# Side-chain swaps in a nanobody against a DUF2384 protein

The target was a DUF2384 domain-containing protein from Pseudomonadota, possibly a single domain of it.

Target sequence: MTNANAALNSAQSRKTMSGAGLRTFFNIADLWKLNGKECMTLLGVTNESTYYKWKKNPDCCTLARDTLERLSYILGIYKALQILLPREDAADDWIKKANNAPLFNGRSALDRMLSGNVVDLFIVRQYLDAQRGGI

Starting nanobody: EVQLQASGGGLVQPGGSLRLSCAASGITLSDFLSSWYRQAPGKQREVVATINLSGGTKYQDSVEGRFTISRDMAKNTVYLQMNSLKPEDTAVYFCNALSVDGDFFDYWGQGTQVTVSS

Modelled complex:
Amino acid sequence: MTNANAALNSAQSRKTMSGAGLRTFFNIADLWKLNGKECMTLLGVTNESTYYKWKKNPDCCTLARDTLERLSYILGIYKALQILLPREDAADDWIKKANNAPLFNGRSALDRMLSGNVVDLFIVRQYLDAQRGGI
Amino acid sequence: EVQLQASGGGLVQPGGSLRLSCAASGITLSDFLSSWYRQAPGKQREVVATINLSGGTKYQDSVEGRFTISRDMAKNTVYLQMNSLKPEDTAVYFCNALSVDGDFFDYWGQGTQVTVSS
Repeated sequence: MTNANAALNSAQSRKTMSGAGLRTFFNIADLWKLNGKECMTLLGVTNESTYYKWKKNPDCCTLARDTLERLSYILGIYKALQILLPREDAADDWIKKANNAPLFNGRSALDRMLSGNVVDLFIVRQYLDAQRGGI
Repeated sequence: EVQLQASGGGLVQPGGSLRLSCAASGITLSDFLSSWYRQAPGKQREVVATINLSGGTKYQDSVEGRFTISRDMAKNTVYLQMNSLKPEDTAVYFCNALSVDGDFFDYWGQGTQVTVSS
């Protein structure tokens, strides 16, 4: 995954990746039925005009490394759910369901992800990756 | 080499139906998020319908109940069945396959024109 794109880390390659990443994110957000504030929190963006610019024209901009890192974790969470829960409604519904695993303590994974901290995205992804290895 | 080949557009009267097809080669569509986008003159490209890796679907509000996205895994093809077409559905329609592998990569088909007009 990571080593195949060393030559593609130029500013032009990041712009292309940014467009694809944002398109993928907004598709996932629709599938997860997220509102705009939730999306802004997950992306780590506080400026509404910046957020709507990205939504209307995903090819507009080269995203910062922090934003791309957040996207990588979100996409990884999405992929892991599709593998673990192959029923069409189960995987997309999981993110909002109350979860009694100690990591979530009766709250949803989405609640954890909405902390605004990139580390919580990584933690949720790591939890799901561990479930794939155990399953 | 990866190719997405979109077809099935045309001129249709209001209330009519069309079925768009997007045949993929070089990738297996079940590994991707597949979407139909459309772009009307003077407007930004917008997502119309999405089918995820396990078959879950989502639609833009303006087309829900009228459009159906589906796929045929044996033919590696994604479809958009468009019923009860309205003049506001007039646009160039594009299929897209989005990677979820964290490499931030997607593929686009060529546009196919849909015109809804008397």

All structures and outcomes here were computed, and none was measured. Residues are numbered sequentially along each chain, without an antibody scheme.

The starting design lay across a mostly helical surface. CDR3 covered a largely nonpolar patch around target Leu71 and Leu75 and made salt bridges to target Arg23 and Lys79. CDR2 reached target Gln82 and the loop beyond it, while the binder's Ser35, Tyr37 and Thr50 hydrogen-bonded to target Asn27. Each variant was built from, and compared with, the incumbent, the best design so far.

## Gly55Arg and Asp106Ile

Gly55 in CDR2 grazed target Glu88. Asp106 in CDR3 rested against target Ala20 and formed the salt bridge to Arg23.

With these swaps, the binder was predicted to grip the target far worse, and it had no reliable placement. Isoleucine cannot pair with arginine's charge, which may have mattered, though a bulky side chain at 55 could also have hurt.

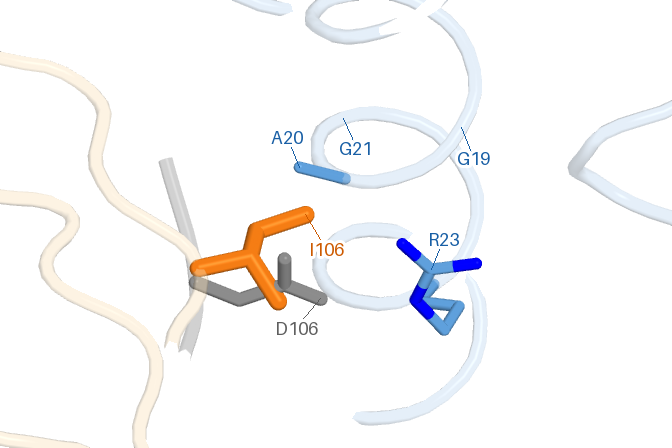
Asp106Ile, overlaid on the earlier pose near target Ala20 and Arg23, with the old side chain gray, the new one orange and target residues blue. Throughout, dashed lines are the polar contacts of just the one model drawn; a bond that most other predictions lack is treated as absent in the text.

## Leu53Gln and Phe104Ile

Leu53 in CDR2 leaned on target Gln82. Phe104 in CDR3 covered target Met17, Gly21, Leu68, Leu71, Ser72 and Leu75.

Modeling suggested that the pair greatly loosened binding, leaving the pose uncertain. Isoleucine branches close to the backbone and may have reached poorly into the nonpolar patch, but its effect could not be separated from the glutamine's.

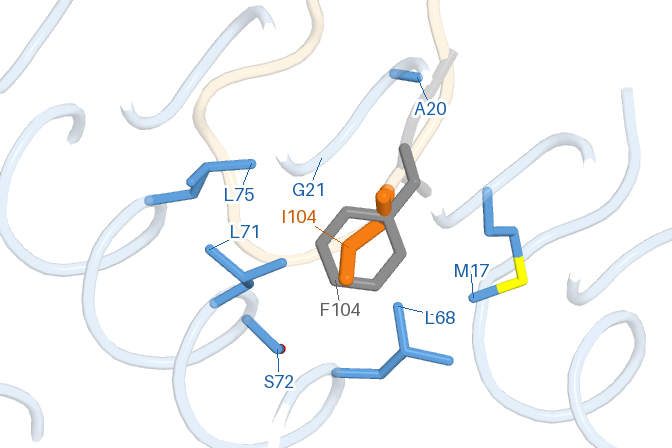
Phe104Ile beside target Met17, Leu68, Leu71 and Leu75.

## Ser54Leu and Gly56Ser

In CDR2, Ser54 hydrogen-bonded to target Gln82 through both backbone and side chain, and lay against Pro86. Gly56 brushed target Leu31 and Glu88.

Carrying both swaps, the nanobody was predicted to be a much weaker binder, without a settled pose. Leucine lacks serine's hydroxyl, and replacing glycine may have strained the loop.

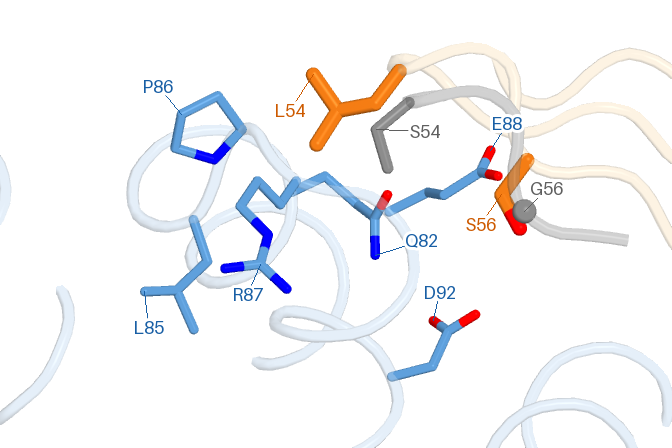
Ser54Leu and Gly56Ser near target Gln82, Pro86 and Glu88.

## Ser54Tyr, Thr57Trp, Val100Gln and Asp103Ala

Ser54 held target Gln82, and its CDR2 neighbor Thr57 skimmed target Leu31. In CDR3, Val100 sat against target Tyr78 and Lys79, while Asp103 just reached target Met17.

Computed binding strength was far lower than the incumbent's, and no dependable complex emerged. Two large rings may have crowded CDR2, and glutamine put a polar group at a hydrophobic contact.

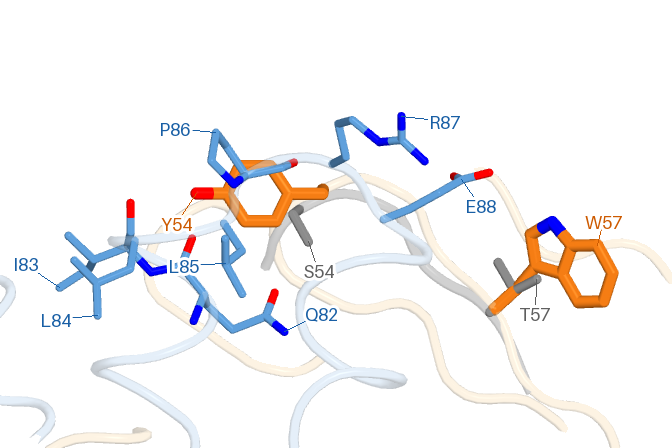
Ser54Tyr and Thr57Trp, overlaid on the earlier pose near target Gln82, Pro86 and Glu88.

## Ser35Ala, Leu53Phe, Gly56Pro and Gly102Tyr

Ser35 in CDR1 hydrogen-bonded to target Asn27, and Leu53 touched target Gln82. Gly56 lightly met target Leu31 and Glu88, as Gly102 in CDR3 did target Leu75.

These swaps made predicted binding much weaker and the placement unreliable. Losing a hydroxyl and two flexible glycines offered several possible causes, none isolated.

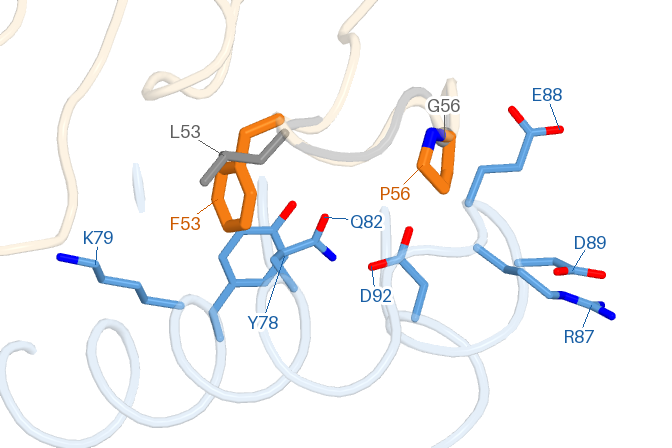
Leu53Phe and Gly56Pro, overlaid on the earlier pose near target Tyr78, Gln82 and Glu88.

## Leu53Trp and Val100Pro

Leu53 rested on target Gln82, and Val100 on target Tyr78 and Lys79.

With this pair, the modeled grip was far worse, and the binder found no convincing position. Tryptophan may have been too large, or proline may have bent CDR3 unfavorably. The starting design remained the incumbent.

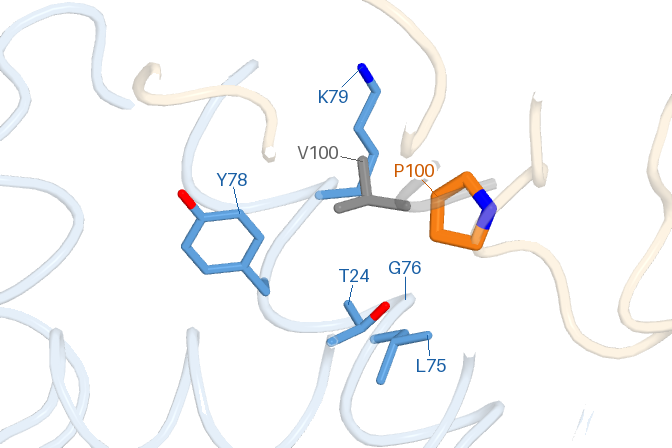
Val100Pro beside target Leu75, Tyr78 and Lys79.

## Leu53Pro, Lys58Ala, Phe104Leu and Asp106Glu

In CDR2, Leu53 touched target Gln82, and Lys58 lay across target Asp30 and Leu31. Phe104 covered the nonpolar patch, and Asp106 paired with target Arg23.

The modeled complex suggested that this set greatly tightened binding, and it became the incumbent. Pro53 only grazed target Tyr78 and Gln82, while Ala58 kept lysine's partners. Leu104 settled against target Ala20 and Leu75, and Glu106 retained both the Ala20 contact and the salt bridge. The binder's Ser54 gained a backbone-to-backbone hydrogen bond with target Glu88, and Leu33 replaced Leu98 against target Asn27.

Proline may have fixed CDR2 in a shape suited to that new bond, and glutamate's extra length may have eased the salt bridge. No single swap could be credited.

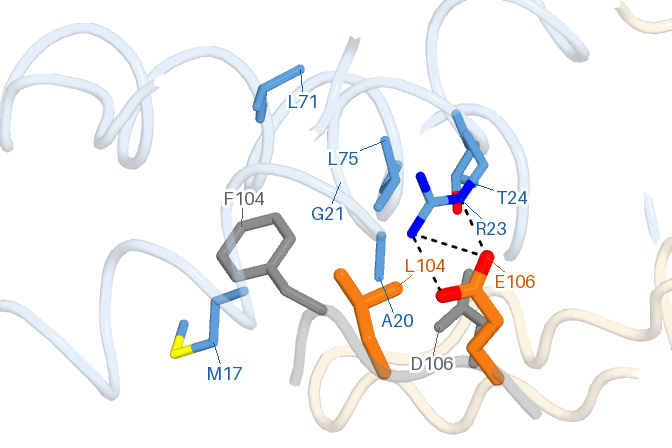
Phe104Leu and Asp106Glu near target Ala20, Arg23 and Leu75.

## Leu29Val, Ser34Met, Asn52Ile and Phe105Leu

Leu29 and Ser34 in CDR1 and Phe105 in CDR3 had no lasting target contacts. Asn52 in CDR2 hydrogen-bonded to target Tyr78 and Asp92 and also touched Leu31 and Gln82.

Carrying these swaps, the nanobody was expected to bind far more weakly, and its pose was unresolved. Isoleucine cannot make asparagine's side-chain hydrogen bonds, a plausible cause, although the other swaps could have altered the loops.

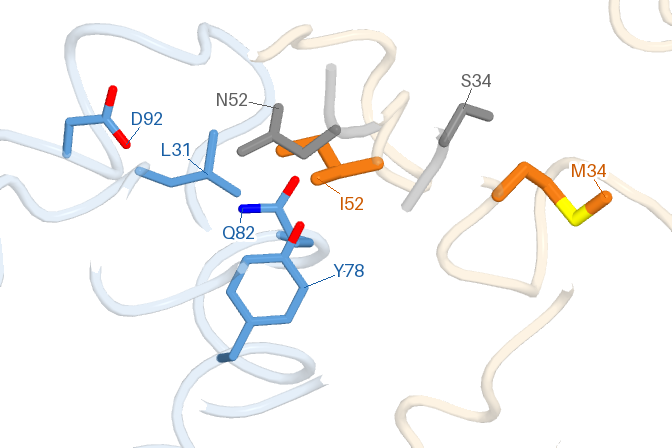
Asn52Ile and Ser34Met, with target Leu31, Tyr78, Gln82 and Asp92.

## Leu33Lys and Ser54Val

Leu33 in CDR1 lay against target Asn27 and Tyr78. Ser54 bonded to target Gln82 and Glu88 and touched Pro86.

Predicted binding strength fell far below the incumbent's, with no trustworthy pose. Lysine may have buried an unpaired charge, and valine removed the hydroxyl that held target Gln82.

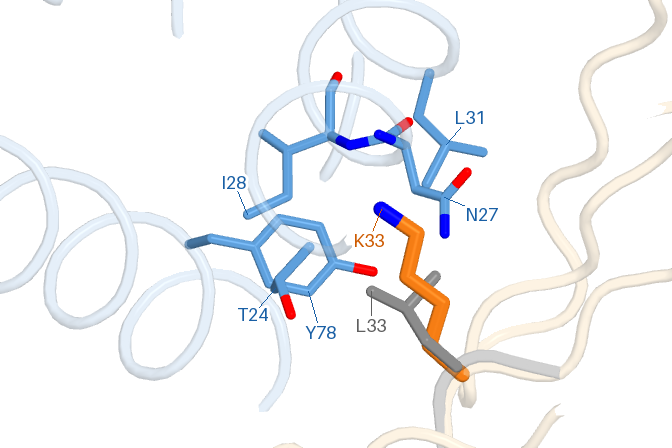
Leu33Lys, overlaid on the earlier pose near target Asn27, Ile28 and Tyr78.

## Val100Leu and Phe105Leu

Val100 sat against target Tyr78 and Lys79, while Phe105 made no persistent target contact.

The pair made computed binding stronger and was carried forward. Leu100 kept both partners and added target Leu75, whereas Leu105 still had none. The binder's Pro53 closed on target Gln82 and Leu104 on target Gly21, while its Leu33 left target Asn27 and Asn52 left target Leu31.

Leucine's longer reach at 100 plausibly filled more of the surface, though an indirect effect from 105 remained possible. Phe105Leu had also appeared in a much poorer variant, so that loss probably involved its companions.

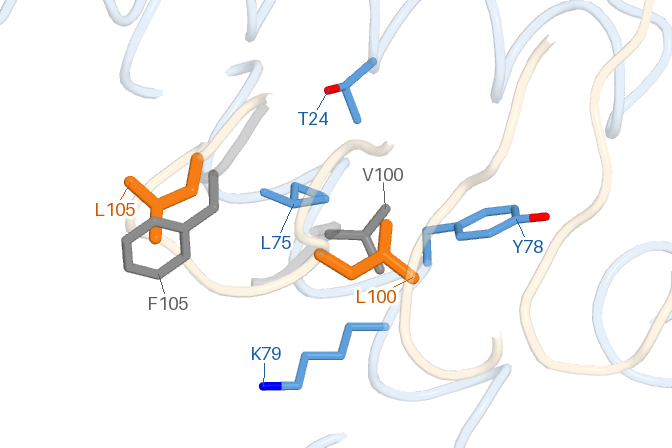
Val100Leu and Phe105Leu, with target Leu75, Tyr78 and Lys79.

## Asn52Ser and Leu98Ala

Asn52 hydrogen-bonded to target Tyr78 and Asp92 and touched Gln82. Leu98 in CDR3 contacted target Ala20, Arg23 and Thr24.

With these smaller residues, the binder was predicted to grip better, and the variant became the incumbent. Ser52 lay against target Tyr78 and hydrogen-bonded to Gln82, while Ala98 kept only target Thr24. The binder's Gly102 gained a backbone hydrogen bond to target Ser72, and Leu104 reached target Leu68, although Thr50 lost target Asn27. Trimming bulk may have let CDR3 settle closer.

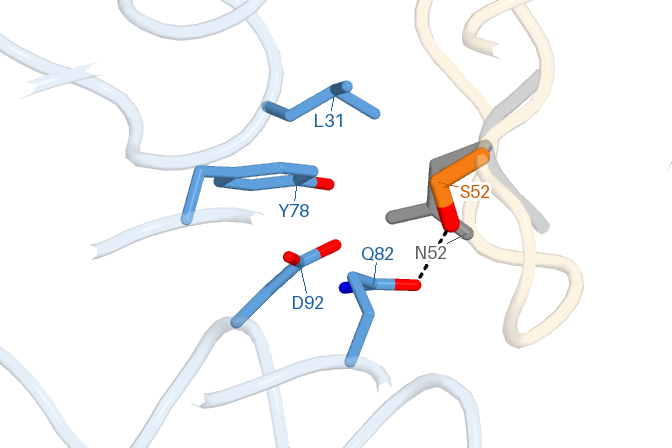
Asn52Ser beside target Tyr78, Gln82 and Asp92.

## Ser52Ile and Gly56Ser

Ser52 touched target Tyr78 and bonded to Gln82. Gly56 skimmed target Leu31, Glu88 and Asp92.

The modeled complex suggested much looser binding. Ile52 stayed against target Tyr78 but lost the hydrogen bond, and Ser56 merely brushed target Glu88. The binder's Pro53 left target Gln82 and Ser54 left target Pro86. At target Asn27, the binder's Leu33 and Thr50 regained contact while Ser35 lost its bond. The added bulk probably displaced CDR2.

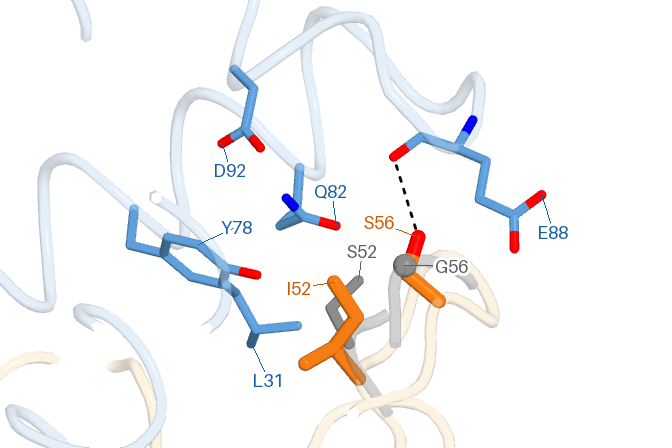
Ser52Ile and Gly56Ser near target Tyr78, Gln82 and Glu88.

## Leu33His, Pro53Ser, Ala98Gln and Leu104Val

Leu33 lightly touched target Thr24, Asn27, Ile28, Leu31 and Tyr78. Pro53 rested on target Gln82 and Ala98 on target Thr24. Leu104 covered target Met17, Gly21, Leu68 and Leu71.

Carrying all four, the nanobody was predicted to be a far weaker binder, with no secure pose. Valine, branched like the earlier isoleucine, may have fallen short of the patch. Losing proline's rigidity or adding polar groups at 33 and 98 could also have contributed.

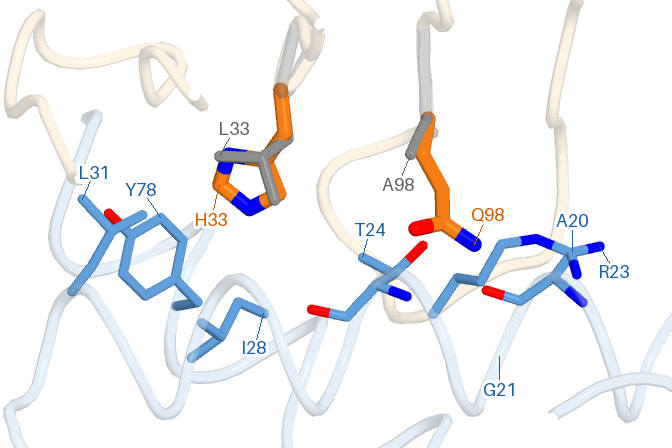
Leu33His and Ala98Gln, overlaid on the earlier pose near target Thr24, Ile28 and Tyr78.

## Ala58Leu and Leu100Glu

Ala58 contacted target Asp30 and Leu31, and Leu100 lay against target Tyr78 and Lys79.

Modeled binding strength seemed lower than the incumbent's. Both new residues kept those partners, but Glu100 formed no salt bridge with target Lys79. The binder's Ser52 lost target Tyr78 and Gln82, and at target Asn27 its Leu33 and Thr50 gained contact as Ser35 let go. A partly buried carboxylate, or extra bulk at 58, may have shifted the binder.

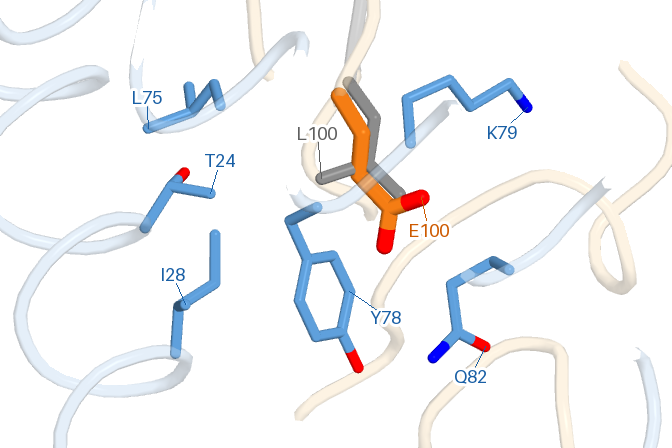
Leu100Glu beside target Leu75, Tyr78 and Lys79.

## Ser52Ile, Gly56Ser, Leu100Ile and Asp103Ser

Ser52 held target Tyr78 and Gln82, and Gly56 grazed target Leu31, Glu88 and Asp92. Leu100 touched target Tyr78 and Lys79, and Asp103 skimmed target Met17.

These swaps made predicted binding much weaker. Ile52 made only glancing contacts, and Ser56 pressed against target Glu88. The binder's Pro53 left target Gln82, and Ser54 lost both its backbone bond to that residue and its contact with target Pro86. Leu33 regained target Asn27, while Ile100 and Ser103 kept their predecessors' partners. The CDR2 pair had already fared badly alone, so it probably explained much of the loss.

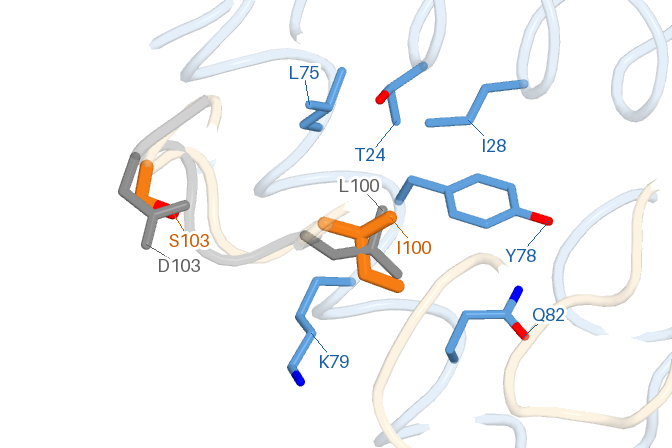
Leu100Ile and Asp103Ser, with target Leu75, Tyr78 and Lys79.

## The best design and what the predictions favor

The best design carried Asn52Ser, Leu53Pro, Lys58Ala, Leu98Ala, Val100Leu, Phe104Leu, Phe105Leu and Asp106Glu. It was predicted to bind far better than the start, with a confidently modeled interface.

Final sequence: EVQLQASGGGLVQPGGSLRLSCAASGITLSDFLSSWYRQAPGKQREVVATISPSGGTAYQDSVEGRFTISRDMAKNTVYLQMNSLKPEDTAVYFCNAASLDGDLLEYWGQGTQVTVSS

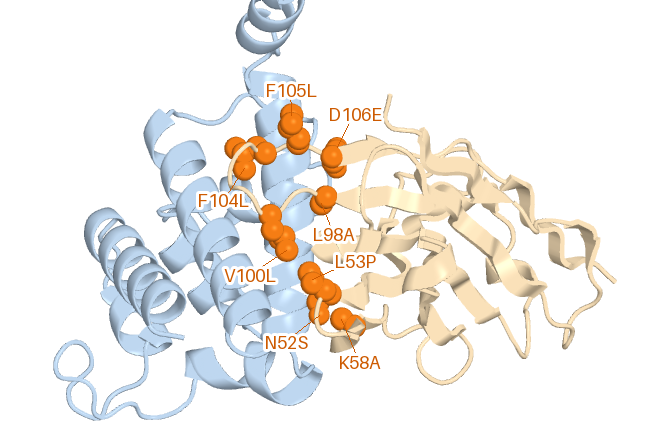
The final complex, with the target pale blue, the binder pale orange and side chains that differ from the start as orange spheres.

Because swaps always came in groups, single-position preferences remain inferences. The predictions favored a compact CDR2, with small polar residues at 52 and 54 bonding to target Gln82, proline at 53, glycine at 56 and alanine at 58. In CDR3 they favored alanine at 98, leucine at 100 against target Tyr78 and Lys79, and leucine at 104 on the patch around target Leu68 and Leu71. Acidic residues at binder positions 101 and 106 paired with target Lys79 and Arg23, while the binder's Ser35 and Tyr37 held target Asn27.

The predictions argued against bulky side chains at 52 to 54, replacing the loop glycines, polar residues at 33 or 100, isoleucine or valine at 104, and losing the negative charge at 106.